# Supplementary note: mutations at the interface of a nanobody modelled on ribosomal silencing factor RsfS

The binder covered a mixed surface of the target, where leucines, isoleucines and aromatic side chains from helices, strands and loops lay beside acidic and basic ones. The target was the ribosomal silencing factor RsfS from an actinomycete, possibly a single domain of it; RsfS proteins bind the large ribosomal subunit and hinder its joining with the small one. The binder was a nanobody. Structures and outcomes alike were computed, not measured, so the effects described here are likely but unverified.

Target sequence: MLDTKEIVRIATYKAYEKKAENIIVLDLRNLLSITDYFVICEGKNERQVDYISDFIQEKLREKKEKPIGVEGKGKNGWILLDYGSVVIHVFTTEVRDYYQIERLWKDAPQIEWEENPKHKV

Starting nanobody: EVQLVESGGGLVQPGGSLRLSCTASGMDFTLVFMGWYRQAPGNQRELAATITQKDTTVYADSVKGRFTISRDKNTVYLQMNSLKPEDTAVYYCHLLARAIGRGIGPYWGQGTQVTVSS

Co-folded model of the target and the binder:
Amino acid sequence: MLDTKEIVRIATYKAYEKKAENIIVLDLRNLLSITDYFVICEGKNERQVDYISDFIQEKLREKKEKPIGVEGKGKNGWILLDYGSVVIHVFTTEVRDYYQIERLWKDAPQIEWEENPKHKV
Amino acid sequence: EVQLVESGGGLVQPGGSLRLSCTASGMDFTLVFMGWYRQAPGNQRELAATITQKDTTVYADSVKGRFTISRDKNTVYLQMNSLKPEDTAVYYCHLLARAIGRGIGPYWGQGTQVTVSS
Repeated sequence: MLDTKEIVRIATYKAYEKKAENIIVLDLRNLLSITDYFVICEGKNERQVDYISDFIQEKLREKKEKPIGVEGKGKNGWILLDYGSVVIHVFTTEVRDYYQIERLWKDAPQIEWEENPKHKV
Repeated sequence: EVQLVESGGGLVQPGGSLRLSCTASGMDFTLVFMGWYRQAPGNQRELAATITQKDTTVYADSVKGRFTISRDKNTVYLQMNSLKPEDTAVYYCHLLARAIGRGIGPYWGQGTQVTVSS
């Protein structure tokens, strides 16, 4: 069972590996009681959103991490992967732009993640 | 299943006011945020106002200062003042929540029509 930071690391690295854009991590520990982090990213189209989501889930499953739930599909423009302490949002750019979900927690600290950890992959 | 029941729409003259309400009920859930998105004919659905479980609010620029979102437990209210014809739309109640037996996911109401015209 992975700790929360490893789930975030896998989610961000694997999203990046599949060319997700605008990947951010919001620290919600002081703002929401039900989770610790949001990972938010986008794909350029509905197929890429499915692909990013499937890849993240595959890699977490290899580490024996099972989601509490998965909601949505690429055709909805928004997939939610709920791992309890981490919730991963995969949007199309269009859907991210009009939901503007990160504005709700604009005061949350953003956690820096390594964009290209080629020495550690 | 989480259910959303909306009320309060209608026809109003420019400059008038309406108050929308939406109650979330059904199975146990933990709120992330709730609020209102709106869709005018021929347009995509857009943000109007949202509020988190800690009562942090976000408004679309086009409604800021005229609309006020508030929450009492699982009921969200949208007070809409100084209404303009441009506010004419179907207003959809929206909830993001973790329900028992499901992960975090979105829920939508059926929508209520707001029409602002002379």

Residues are numbered sequentially along each chain. In the starting model, the binder's CDR1 and CDR2 met the target's Leu31, Leu32, Ile34, Ile101, Arg103, Leu104 and Trp105. Its CDR3 lay over the target strands, near Glu71, Trp78, Asp82 and Val87. Binder Arg98 formed a salt bridge with the target's Asp82 and hydrogen bonds to the backbone of Ile34 and Gly84, while framework residues Tyr37 and Trp108 packed against the target's Tyr99. Each mutant below was compared with the template, meaning the best design at that point.

## Leucine 96 to isoleucine

Leu96, in CDR3, packed against the target's Trp78 in the template. The mutation kept the side chain aliphatic but changed its shape.

Predicted binding was reduced, and the template stayed as it was. Ile96 lost the contact with the target's Trp78 and only grazed Ile101, while binder Phe33 also let go of Ile101. The branched side chain probably fitted less well against the tryptophan, despite its similar hydrophobicity.

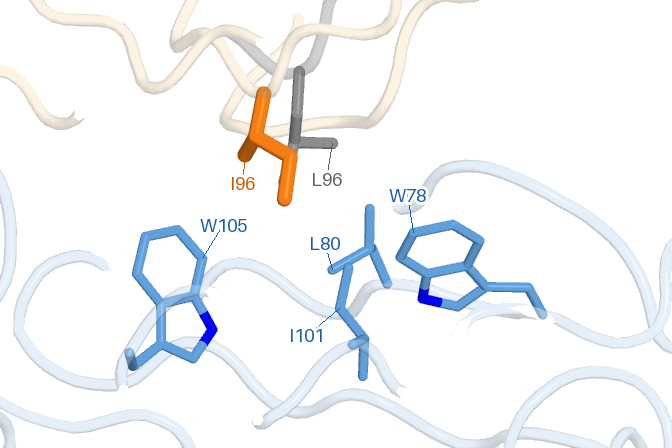
Leucine 96 to isoleucine, with the old side chain in gray, the new one in orange and the target's Trp78, Leu80, Ile101 and Trp105 in blue. Here and below, any dashes link polar atoms that lie close in one sampled model; the text goes by what most predictions agree on, which may be fewer bonds.

## Valine 32 to tryptophan

Val32, in CDR1, packed against the target's Leu32, Ile34 and Trp105. The mutation replaced this small aliphatic side chain with a large aromatic one.

The modelled interface deteriorated sharply, and the template was retained. The mutant could not be placed reliably on the target, so no new contacts can be described. Tryptophan was probably too bulky for the space that valine had filled.

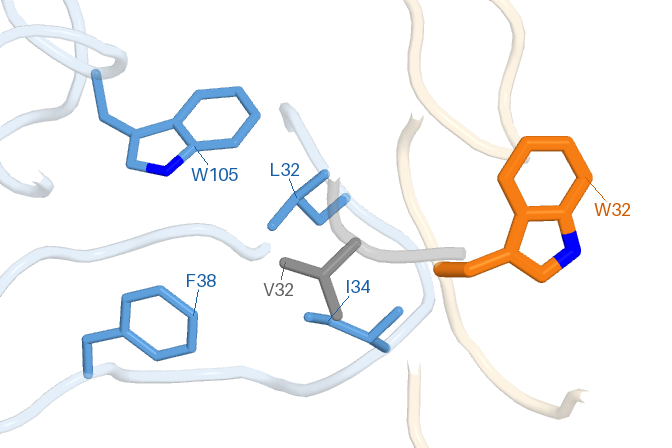
Valine 32 to tryptophan, near the target's Leu32, Ile34, Phe38 and Trp105.

## Glycine 105 to proline

Gly105, in CDR3, made only marginal contact with the target's Glu71 and Leu80. The mutation put a rigid residue in place of the most flexible one.

Predicted affinity fell steeply, and the mutant was not carried forward. Its position on the target was not modelled with confidence. Proline's restricted backbone may have been incompatible with the loop shape that glycine allowed.

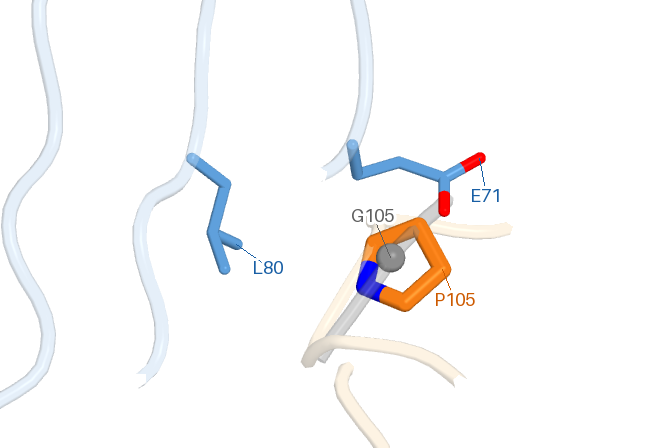
Glycine 105 to proline, near the target's Glu71 and Leu80.

## Glutamine 53 to methionine

Gln53, in CDR2, packed against the target's Leu32. The mutation exchanged a polar side chain for a hydrophobic one of similar length.

Predicted binding was essentially unchanged, and the template was kept. Met53 held no lasting contact with the target. The original contact with Leu32 therefore seemed to contribute little to the prediction.

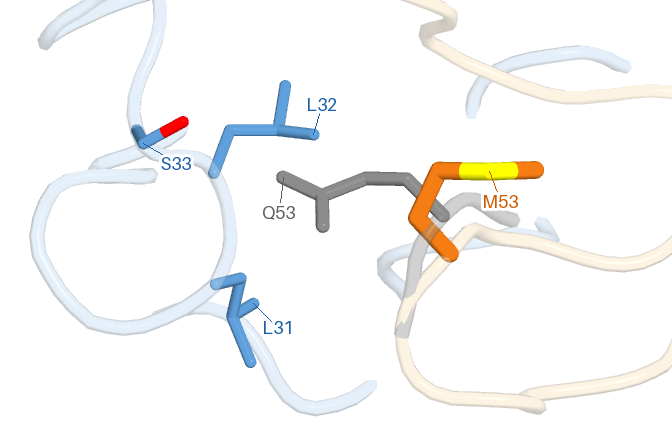
Glutamine 53 to methionine, near the target's Leu31, Leu32 and Ser33.

## Glycine 103 to lysine

Gly103, in CDR3, lay at the edge of contact with the target's Ile68, Gly69, Glu71 and Asp82. The mutation introduced a long, positively charged side chain beside two acidic residues.

Predicted affinity fell, leaving the template in place. Lys103 did form a salt bridge with the target's Glu71 and packed against Ile68 and Gly69, but binder Leu96 lost its contact with the target's Trp78. The cost of fitting a long side chain here may have outweighed the favorable charge pairing.

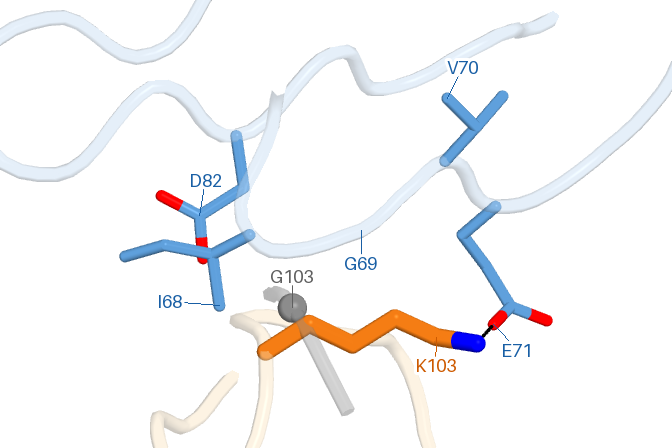
Glycine 103 to lysine, near the target's Ile68, Gly69, Val70, Glu71 and Asp82.

## Glycine 103 to aspartate

The same glycine, with its slight contacts to the target's Ile68, Gly69, Glu71 and Asp82, was next replaced by a shorter, negatively charged residue.

This time the modelled interface deteriorated severely, and the template did not change. The model gave no dependable placement for the mutant. Repulsion between Asp103 and the target's nearby Glu71 and Asp82 is a plausible reason.

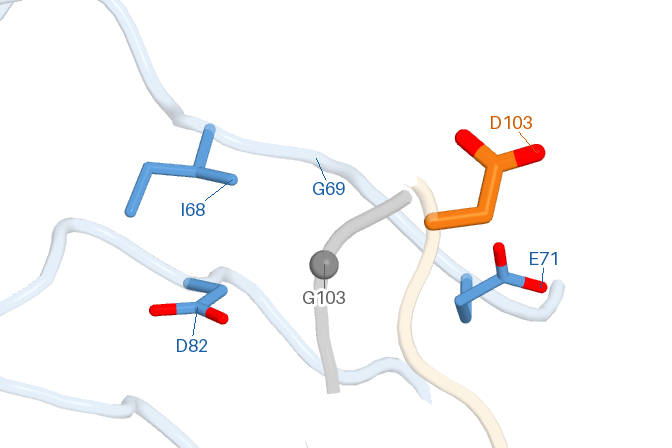
Glycine 103 to aspartate, laid onto the earlier design's pose near the target's Ile68, Gly69, Glu71 and Asp82.

## Phenylalanine 33 to glutamine

Phe33, in CDR1, packed against the target's Ile101, Leu104 and Trp105. The mutation replaced its aromatic ring with a polar amide.

Predicted binding was reduced, so the mutant was set aside. Gln33 kept only the contact with the target's Leu104, and binder Ile104 lost its packing against Ile34. A polar side chain was probably a poorer partner for this hydrophobic group.

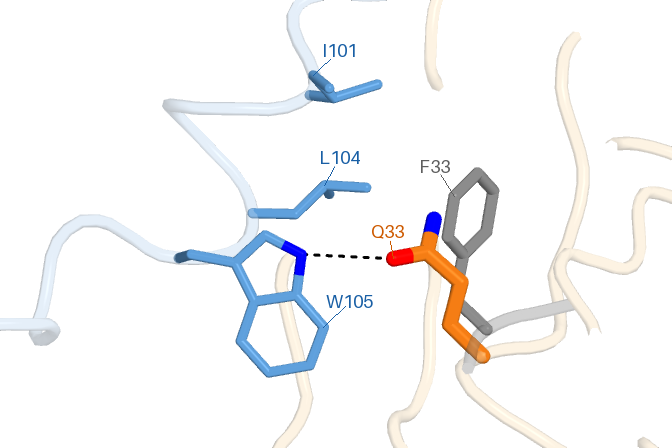
Phenylalanine 33 to glutamine, near the target's Ile101, Leu104 and Trp105.

## Isoleucine 104 to histidine

Ile104, in CDR3, packed against the target's Ile34, Asp82 and Val87, and its backbone hydrogen-bonded to Asp82. The mutation put a polar ring in place of the aliphatic side chain.

A large drop in predicted affinity followed, and the template stood. The mutant had no reliable modelled position. The ring of histidine probably suited the space beside Ile34 and Val87 less well than isoleucine did.

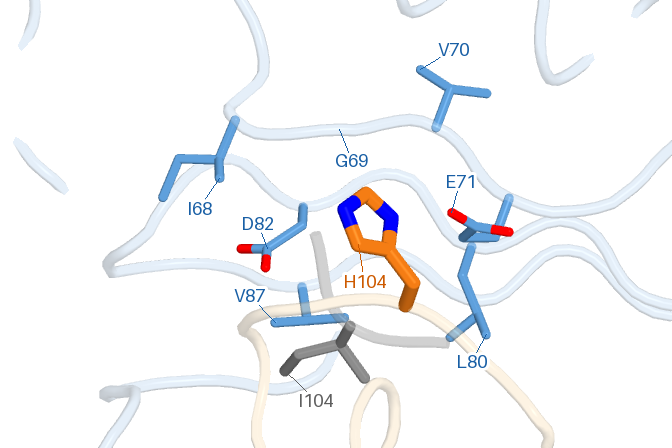
Isoleucine 104 to histidine, laid onto the earlier design's pose near the target's Ile68, Gly69, Val70, Glu71, Leu80, Asp82 and Val87.

## Valine 58 to lysine with isoleucine 104 to lysine

Two mutations were made together. Val58, in CDR2, packed against the target's Arg103 and Leu104; Ile104 had the contacts just described. Both became lysine.

Predicted binding was greatly reduced, and neither mutation was carried forward. The double mutant could not be placed with confidence. Lys58 would have brought a positive charge close to the target's Arg103, a possible source of repulsion, but the pair does not show which mutation did the damage.

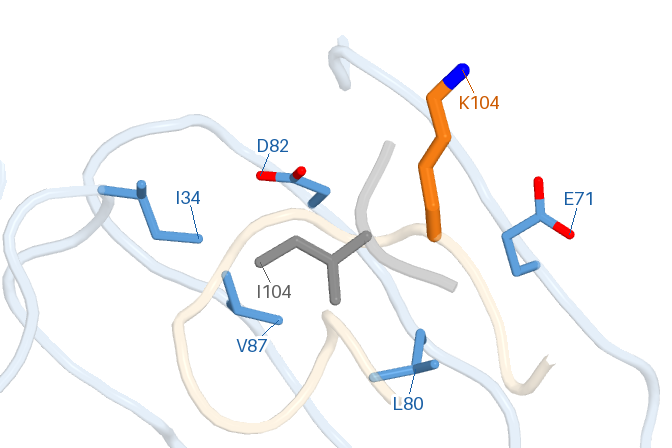
Isoleucine 104 to lysine, laid onto the earlier design's pose near the target's Ile34, Glu71, Leu80, Asp82 and Val87.

## Threonine 52 to asparagine

Thr52, in CDR2, packed against the target's Leu104 and Trp105. The mutation exchanged its hydroxyl for an amide.

The modelled interface improved, and this mutant became the template. Asn52 kept both contacts and added a side-chain hydrogen bond to the backbone of the target's Leu104. Binder Gln53 gained one to the backbone of Leu31, although Val32 lost its contact with Leu32. The added hydrogen bonding probably accounted for the gain.

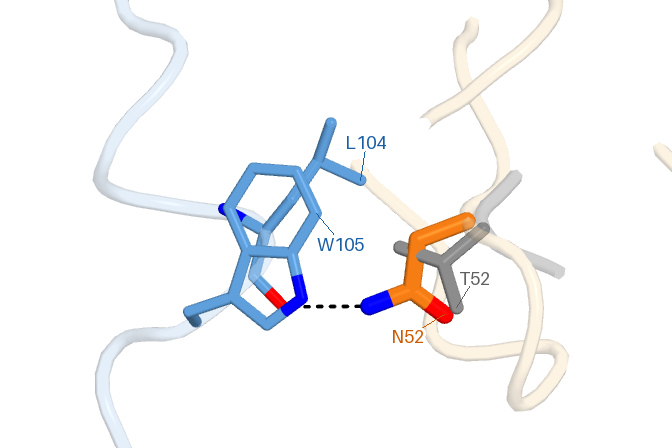
Threonine 52 to asparagine, near the target's Leu104 and Trp105.

## Isoleucine 104 to valine

In the new template, Ile104 packed against the target's Ile34, Leu80, Asp82 and Val87, with its backbone hydrogen bond to Asp82 intact. The mutation shortened the side chain but kept it aliphatic.

Predicted affinity held steady, and the template was not replaced. Val104 preserved the backbone hydrogen bond and the packing against Asp82 and Val87, but lost Ile34 and Leu80. Elsewhere, binder Val32 gained a contact with Ile34 and Arg102 a salt bridge with Glu71, while Pro106 lost Glu71. The smaller side chain probably gave up some packing that these gains offset.

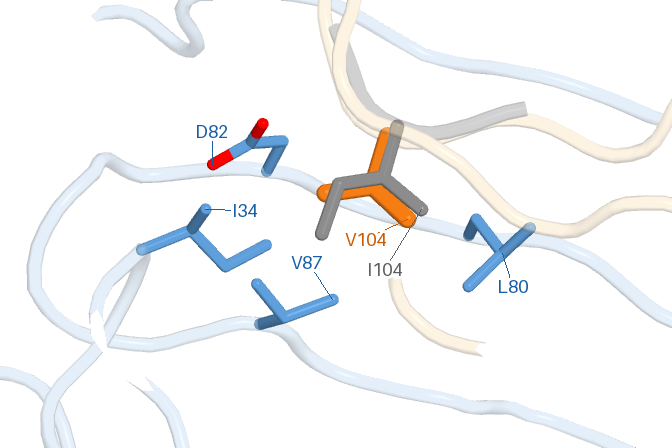
Isoleucine 104 to valine, near the target's Ile34, Leu80, Asp82 and Val87.

## Isoleucine 104 to threonine

The same isoleucine, with the same four packing partners and backbone hydrogen bond, was then changed to a small residue bearing a hydroxyl.

Predicted binding was again about level with the template, which was kept. Thr104 retained the backbone hydrogen bond and the packing against the target's Asp82 and Val87, and its side chain added a hydrogen bond to Asp82. Binder Gln44 also gained contact with Tyr98, and Arg102 with Glu71. The new polar contacts may have compensated for the lost hydrophobic ones.

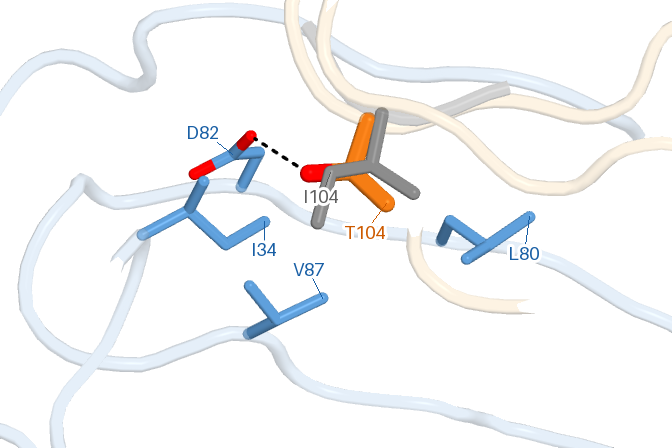
Isoleucine 104 to threonine, near the target's Ile34, Leu80, Asp82 and Val87.

## Glycine 105 to lysine

Gly105 still made only faint contact with the target's Glu71 and Leu80. The mutation gave this position a long, positively charged side chain.

Predicted affinity rose, and the mutant became the template. Lys105 packed against the target's Glu71, while binder Pro106 lost its own contact there. Attraction between the opposite charges probably helped, though the model showed no distinct salt bridge.

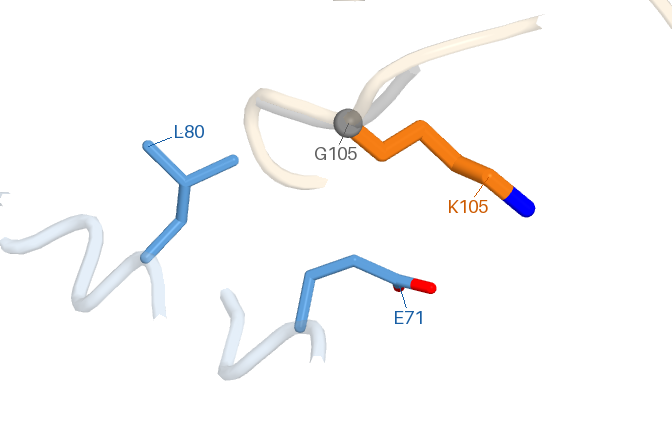
Glycine 105 to lysine, near the target's Glu71 and Leu80.

## Isoleucine 104 to methionine with proline 106 to asparagine

This mutant combined two changes in CDR3. Ile104 packed against the target's Leu80, Asp82 and Val87 and kept its backbone hydrogen bond to Asp82. Pro106 made slight contact with Glu71, Trp78 and Leu80.

The modelled interface improved, and both mutations entered the template. Met104 exchanged the target's Leu80 for Phe38 while keeping its other contacts. Asn106 packed against Trp78, as binder Leu96 ceased to do. Methionine's longer hydrophobic side chain may have helped it reach Phe38, but the gain cannot be divided between the two mutations.

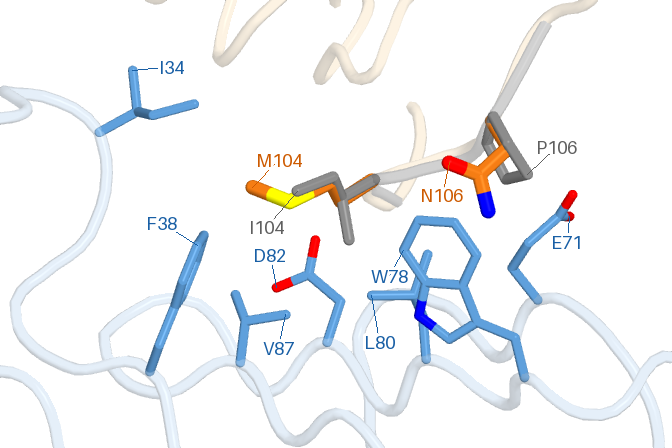
Isoleucine 104 to methionine and proline 106 to asparagine, near the target's Ile34, Phe38, Glu71, Trp78, Leu80, Asp82 and Val87.

## Glutamine 53 to serine with valine 58 to asparagine

Two CDR2 positions were changed together. Gln53 hydrogen-bonded to the backbone of the target's Leu31 and packed against Leu32, while Val58 packed against Arg103 and Leu104.

There was no appreciable change in predicted binding, and the template was retained. Ser53 made only loose contact with the target's Leu31, Leu32 and Trp105. Asn58 kept Arg103, lost Leu104 and formed a hydrogen bond to Gln100. That new bond may have offset lost packing, but the separate effects remain unknown.

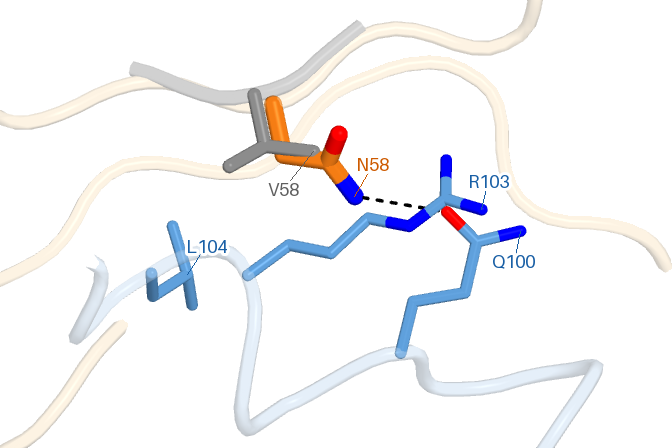
Valine 58 to asparagine, near the target's Gln100, Arg103 and Leu104.

## Lysine 54 to alanine

Lys54, in CDR2, packed against the target's Leu31. The mutation removed most of the side chain, along with its charge.

Predicted affinity was unaltered, and the template remained in place. Ala54 had no stable contact with the target, while binder Gln53 gained a hydrogen bond to Trp105. The lysine's contact was probably either minor or compensated by that bond.

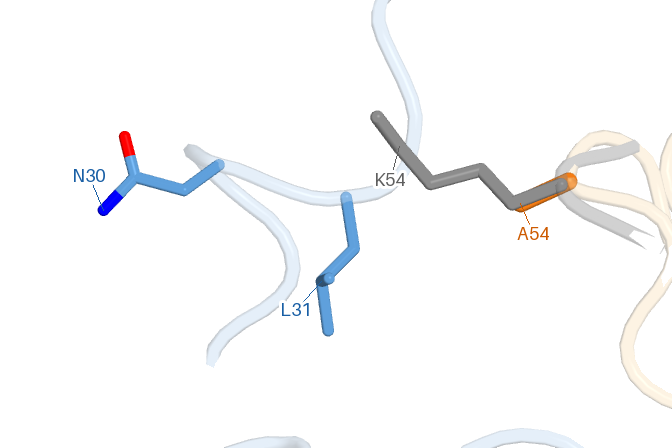
Lysine 54 to alanine, near the target's Asn30 and Leu31.

## The best design

The best design was the template carrying asparagine 52, methionine 104, lysine 105 and asparagine 106. Its predicted binding was far better than that of the starting nanobody, and its interface was modelled with confidence.

Final nanobody: EVQLVESGGGLVQPGGSLRLSCTASGMDFTLVFMGWYRQAPGNQRELAATINQKDTTVYADSVKGRFTISRDKNTVYLQMNSLKPEDTAVYYCHLLARAIGRGMKNYWGQGTQVTVSS

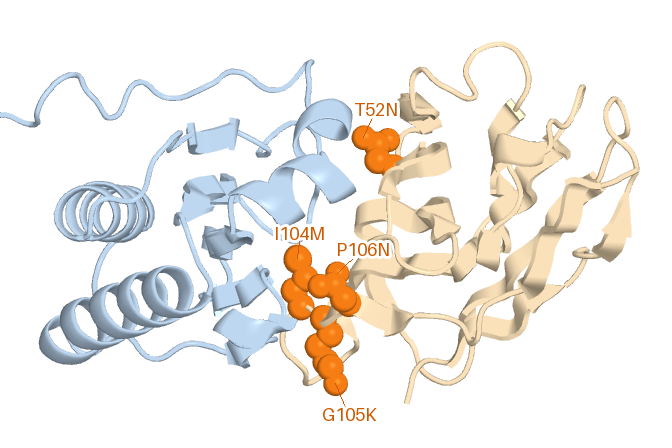
The whole final complex, with the target in pale blue, the binder in pale orange and the side chains that differ from the start as orange spheres.

## What this target wants from a binder

The predictions favored a hydrophobic CDR1 against the target's Ile101, Leu104 and Trp105. Phenylalanine suited position 33 better than glutamine, and valine suited position 32 far better than tryptophan. In CDR2, asparagine 52 was preferred for its hydrogen bond to the backbone of Leu104. Positions 53 and 54 appeared tolerant, as did position 58 toward asparagine; lysine at 58 remains doubtful because it was tried only alongside another mutation.

In CDR3, position 104 favored a side chain that packed beside Asp82 and Val87 while its backbone bonded to Asp82. Isoleucine, valine and threonine performed alike, histidine did badly, and methionine appeared in an improved pair. Lysine suited position 105, facing Glu71, whereas proline there was strongly disfavored. Position 103, close by, was best left as glycine: even a lysine that paired with Glu71 reduced predicted binding, and aspartate was worse.

The target's Trp78 seemed to want a packing partner, either leucine 96 or, in the improved pair, asparagine 106. Arginine 98, which bridged to Asp82, and tyrosine 37, which contacted Tyr99, kept those contacts in the final model, but neither was mutated, so their importance is only suggested. Overall, the predictions advise against bulk at position 32, rigidity at 105, and any side chain at 103, above all an acidic one.